The target was an HTH marR-type domain-containing protein.

Target sequence: MPSGPEDTGMEMADFLPYLLNQAAEQVSLEFQRTYKDKYGMLRTDWRVLFHLGRYGDLIATDIVQRARIHKTKVSRAVVRLEAMRFLVRDEVSTDRRQEILRLTPAGERAYADLSRIADDYNQKLWRNITPSERKRFTAFLVSLAGMDQRRRG

Starting minibinder: MRRFRRRLSKEADYRLDFVMDQLEDAAYEFADNDNPEYRRRRRRRGGRRAAARLLYPFLEPQARRLLRRYGLPASILEDLVEEVLDIFFP

This is the structural model for those sequences.
Amino acid sequence: MPSGPEDTGMEMADFLPYLLNQAAEQVSLEFQRTYKDKYGMLRTDWRVLFHLGRYGDLIATDIVQRARIHKTKVSRAVVRLEAMRFLVRDEVSTDRRQEILRLTPAGERAYADLSRIADDYNQKLWRNITPSERKRFTAFLVSLAGMDQRRRG
Amino acid sequence: MRRFRRRLSKEADYRLDFVMDQLEDAAYEFADNDNPEYRRRRRRRGGRRAAARLLYPFLEPQARRLLRRYGLPASILEDLVEEVLDIFFP
């Protein structure tokens, strides 16, 4: 039975870590359809593409640190994105062990396309939530996730 | 492993990708947690199969829980764990 905790009543629905986990899974699965169906991407592929599009050229270790994704998963995603012709490795790096990753024009277009859809999806998630409520919920979630510290560091 | 994926509905296939992502993380955690026997076997020439034998019983209960949680059939358990192992030991 995949839904055991909800069988016991309202108190499990009030347990914040459970609620956050269930919500995060649901919304992540919904958005996954977009990058998987349109581009054949796995979740890590999308996250690597996102970081390169959002922050510009990066070495793989920058992505590992920013996204908190295991280095081997990042390395495999880079290979897949390279095979899709969405990124290239820059050989002008001063350290041959630290190749610079850069989106191709096709990768930039895929990033722009997926980012537009992500923005629309995010707006849909906040439908029927007032701007004041959204501001409070966002601050609460940022605090729980410790993202204030990461943003300032 | 591709064979069992073709039998899954599209919705189940999305959940399977999510499950695979989590199992890979668990496998990396096992490999990184200073398991002396795993590392000893991993370093040995021809020891990859022996290292995989340690990883399999660790992953199997994790996979069973995830299959149940995401409503995926228990019948794919062995194929799922072997797919993760193929990532680690190609």

Every structure and outcome here was predicted by a structural model, and however plausible, none was checked by experiment.

The first round made three substitutions in the binder, R15T, D32K and R69H, and predicted binding was far weaker. D32 had hydrogen-bonded to target H70, R69 had formed a salt bridge with target E25, and R15 had only grazed target L29. The variant could not be placed reliably on the target. Disturbing two polar contacts at once may have been responsible.

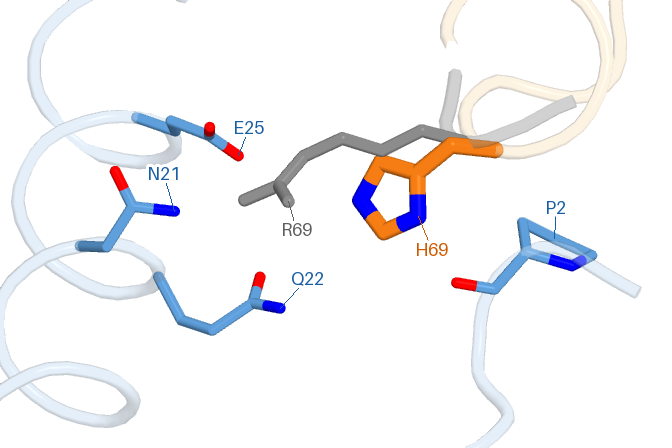
R69H, with the variant laid onto the earlier pose, showing the old side chain in gray, the new in orange, and target P2, N21, Q22 and E25 in blue. Each close-up shows one of several predicted models, with close polar atoms joined by dashes; a bond that most other predictions lack is treated as absent in the text.

Round two tried Y28L, in the binder's second helix, and the modelled interface improved. Leucine lay against target H70, T72 and K73, just as tyrosine had, so the contacts alone did not explain the gain; perhaps the smaller hydrophobic side chain fitted more comfortably. This became the working design.

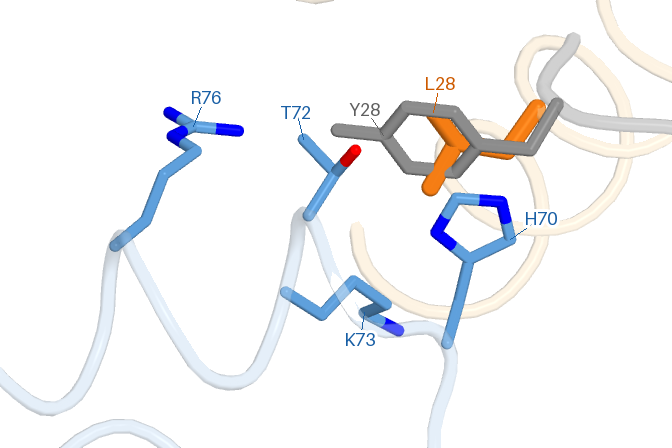
Y28L beside target H70, T72, K73 and R76.

With F18W, L28I and R69Y, the next variant ranked lower than the working design. Tryptophan reached target R43 but left target E25, which also lost its salt bridge to binder position 69. Isoleucine, branched closer to the backbone than leucine, no longer touched target T72. Any of these losses could have mattered.

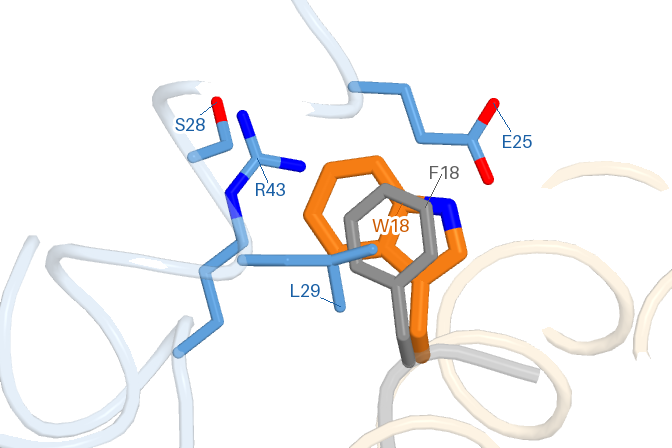
F18W among target E25, S28, L29 and R43.

Round four combined E11R, E24R and Y70D, and the modelled interface deteriorated sharply. The glutamates had paired with target R33 and R76, respectively, and reversing their charges removed both salt bridges. Aspartate at 70 also lost tyrosine's hydrogen bond to target E25. Each new residue carried the same charge as its position's former partner, making repulsion a likely contributor.

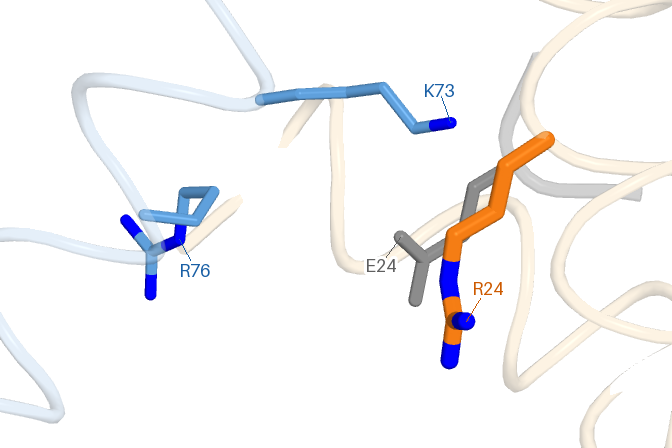
E24R with target K73 and R76.

I87Q, alone in the fifth helix, was predicted to be neutral. Glutamine kept isoleucine's packing against target R76 and added hydrogen bonds to it, while binder F88 gained contact with target T72 and R76. The new bonds may merely have replaced bonds to water. The working design kept isoleucine.

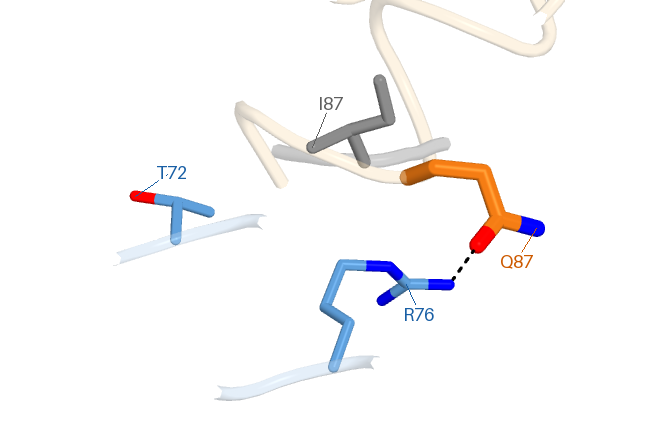
I87Q next to target T72 and R76.

In round six, the variant carrying E24A and L28G was predicted to bind more weakly. Alanine touched target K73 but could not replace the salt bridge to target R76. Glycine reduced leucine's packing against target H70, T72 and K73 to a faint touch on the histidine, and may also have loosened the helix.

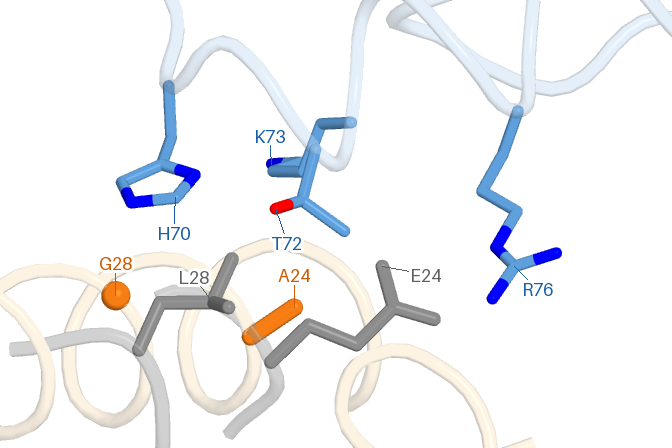
L28G and E24A with target H70, T72, K73 and R76.

Next came R15A, D17Q and I87T, together predicted to be deleterious. Position 15 still only brushed target L29. Glutamine at 17 reached target Q32 and L42, but traded a salt bridge with target K36 for a hydrogen bond. Threonine at 87 exchanged packing against target R76 for a backbone hydrogen bond, and binder L28 lost target T72. The cost could not be pinned on one substitution.

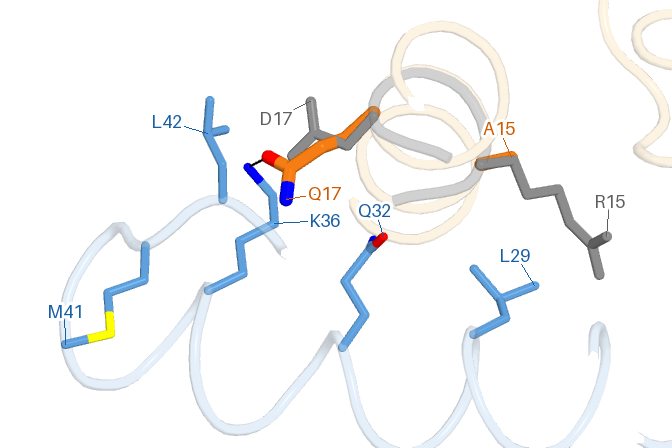
D17Q and R15A with target L29, Q32, K36, M41 and L42.

Round eight paired F18Y with F30W, both in the second helix, and predicted binding was stronger. Tyrosine stayed against target E25 and L29 while losing target S28, and neither residue at 30 made lasting contact with the target. Elsewhere, binder D86 gained a backbone hydrogen bond to target R76, and binder I87 shifted its packing from that arginine to target T72. These shifts offered no clear explanation. Both substitutions entered the working design.

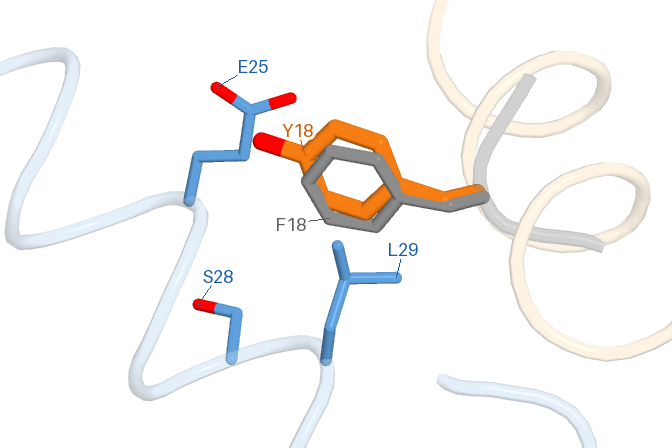
F18Y beside target E25, S28 and L29.

After Y14Q, L28Q and R65M, the design ranked far lower. Y14 had lain across target Q32, R33, K36 and D37, with hydrogen bonds to the first and last, while L28 had covered the patch around target T72. R65 had no stable partner. No dependable binding arrangement emerged, plausibly because two packing residues became flexible, polar glutamines together.

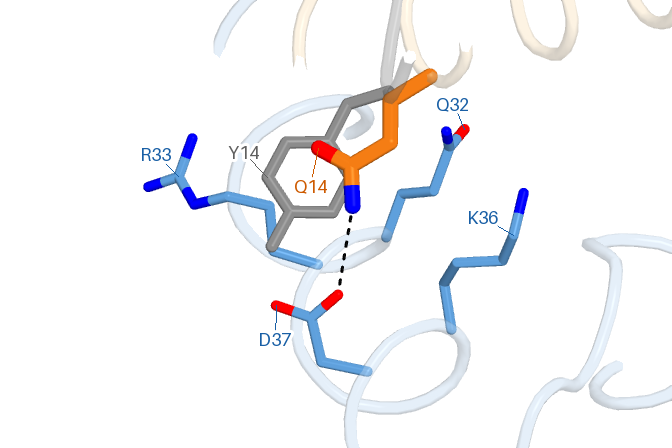
Y14Q with target Q32, R33, K36 and D37.

Round ten introduced D21V and E24V, which were predicted to be strongly deleterious. D21 had formed salt bridges with target R43 and K73, and E24 with that same lysine. The variant's position on the target was uncertain. Valine offers these basic residues no countercharge and sits poorly in helices, and either drawback could have contributed.

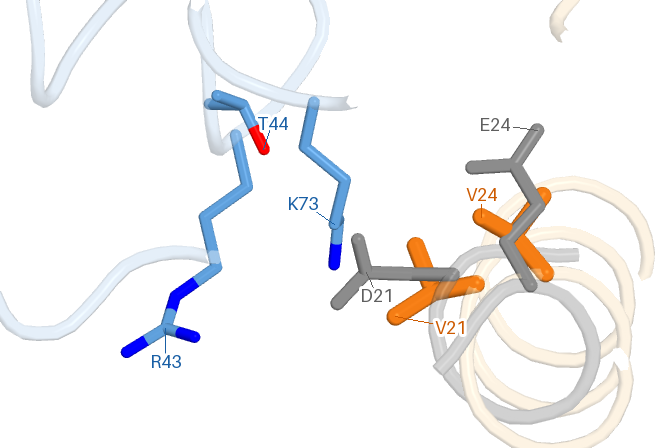
D21V and E24V with target R43, T44 and K73.

E60Y and I87L followed, leaving predicted binding about the same. Position 60, in the fourth helix, had no steady target partner before or after. Leucine at 87 preserved the packing against target T72 but dropped the backbone hydrogen bond to target R76, suggesting that this bond was dispensable. Neither substitution was kept.

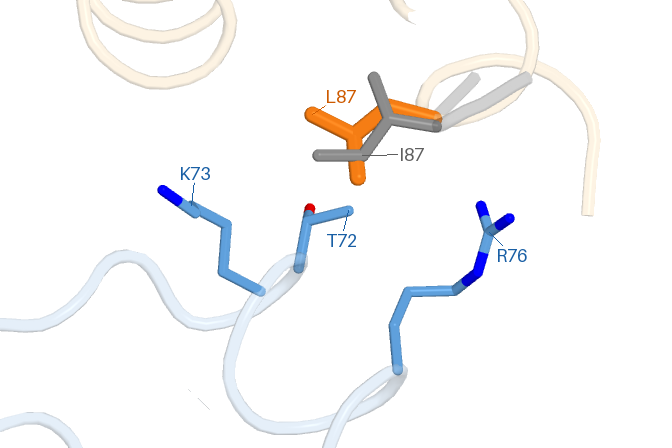
I87L near target T72, K73 and R76.

Round twelve brought L28Q together with D32E, and the variant was predicted to bind much more weakly. Glutamine hydrogen-bonded to the backbone of target H70 but let go of target T72 and K73. The longer acid at 32 lost its hydrogen bond to target H70 and scarcely met it. A new polar bond apparently could not make up for these losses.

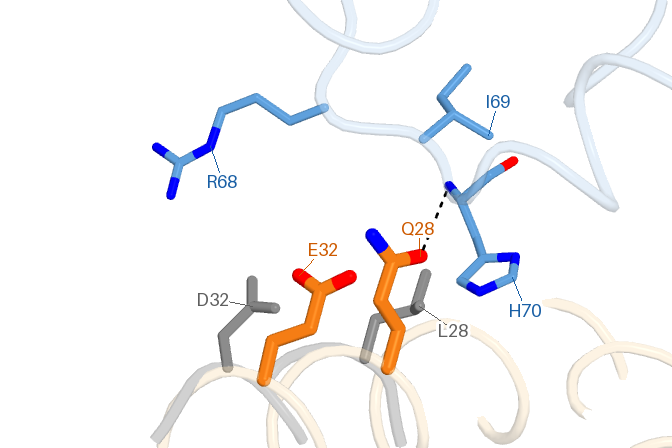
L28Q and D32E with target R68, I69 and H70, the old binder laid onto the new pose.

With D13E, D17L and I87F, the ranking was essentially unchanged. Positions 13 and 17 both lost their salt bridges to target K36, although leucine still rested against it. Phenylalanine extended the packing at 87 from target T72 to K73 and R76 as well. Either that compensated or the salt bridges contributed little. The working design stayed as it was.

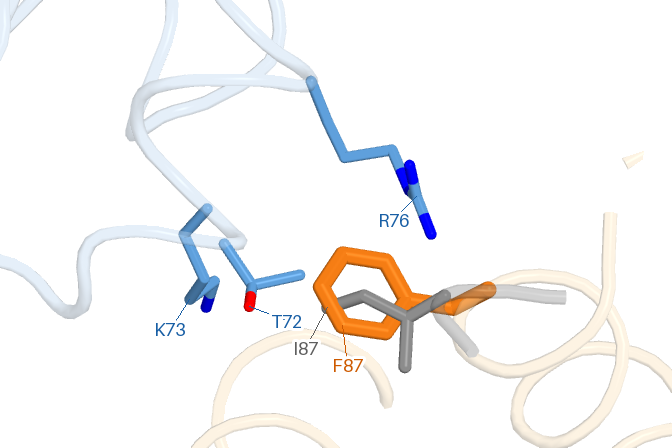
I87F with target T72, K73 and R76.

Round fourteen tested D13S, R15Q and D17W, and the modelled interface deteriorated. The same two salt bridges disappeared, as did one between binder K10 and target D37. Tryptophan lay against target K36 and L42, while position 15 remained at the fringe of target L29. Tryptophan's bulk, or the absence of extra packing at 87, might explain the difference from the preceding round.

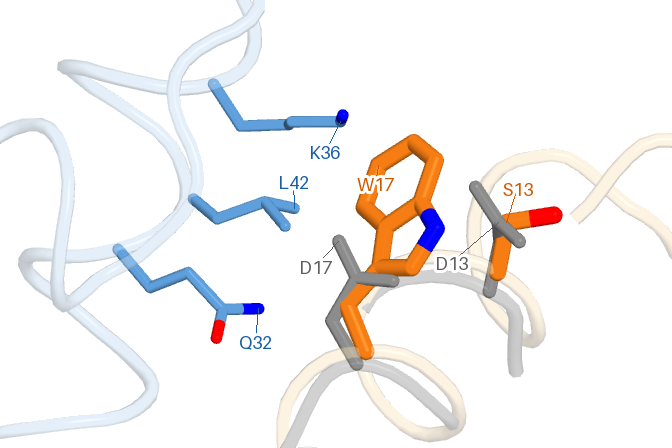
D17W and D13S beside target Q32, K36 and L42.

Round fifteen combined M20T, P36E and Y70L, and the variant was predicted to bind more tightly. Binder positions 20 and 36 had no persistent target contact in either form. Leucine at 70 gave up tyrosine's hydrogen bond and packing with target E25, only skimming it and target L29. However, binder Y18, D21 and E24 gained packing against target S28, R43 and K73, respectively. The second helix may have settled more closely, although some polar contacts elsewhere were lost, and no single substitution could be credited. All three were kept.

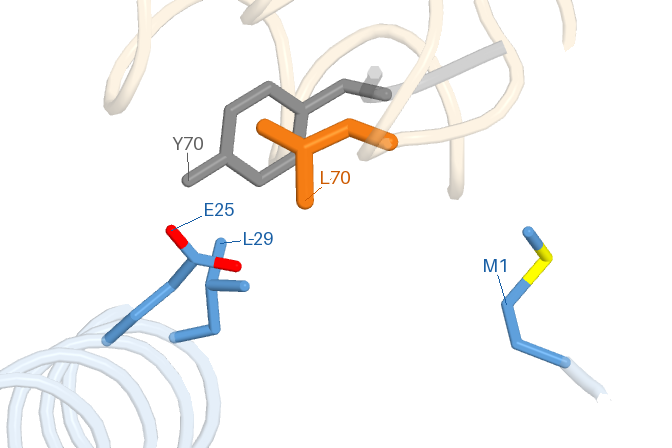
Y70L with target M1, E25 and L29.

The best design overall thus carried F18Y, M20T, Y28L, F30W, P36E and Y70L. It ranked far higher than the start, and its interface was predicted with confidence.

Final sequence: MRRFRRRLSKEADYRLDYVTDQLEDAALEWADNDNEEYRRRRRRRGGRRAAARLLYPFLEPQARRLLRRLGLPASILEDLVEEVLDIFFP

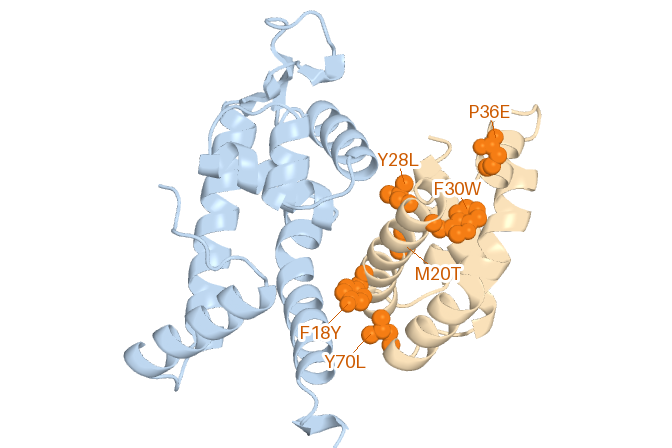
The final complex, with the target in pale blue, the binder in pale orange, and side chains that differ from the start as orange spheres.

Against this target, the predictions favored a second helix that combined acidic side chains with well-fitted packing residues. Binder E11 paired with target R33, D21 with target R43 and K73, and E24 and D25 with target K73. Aromatic rings suited binder position 14, against target R33, K36 and D37, and position 18, against target E25, S28 and L29. Leucine at 28, covering target H70, T72 and K73, was the only gain traced to a single substitution. Binder D32 and R69 added polar links to target H70 and E25.

The predictions left more freedom at binder position 87, which tolerated glutamine, leucine and phenylalanine, and the salt bridges from 13 and 17 to target K36 could be spared in one combination. They disfavored reversed charges at 11, 24 and 32, valines at 21 and 24, glutamine at 14, and glycine or glutamine at 28, although each of those warnings came from substitutions made in groups.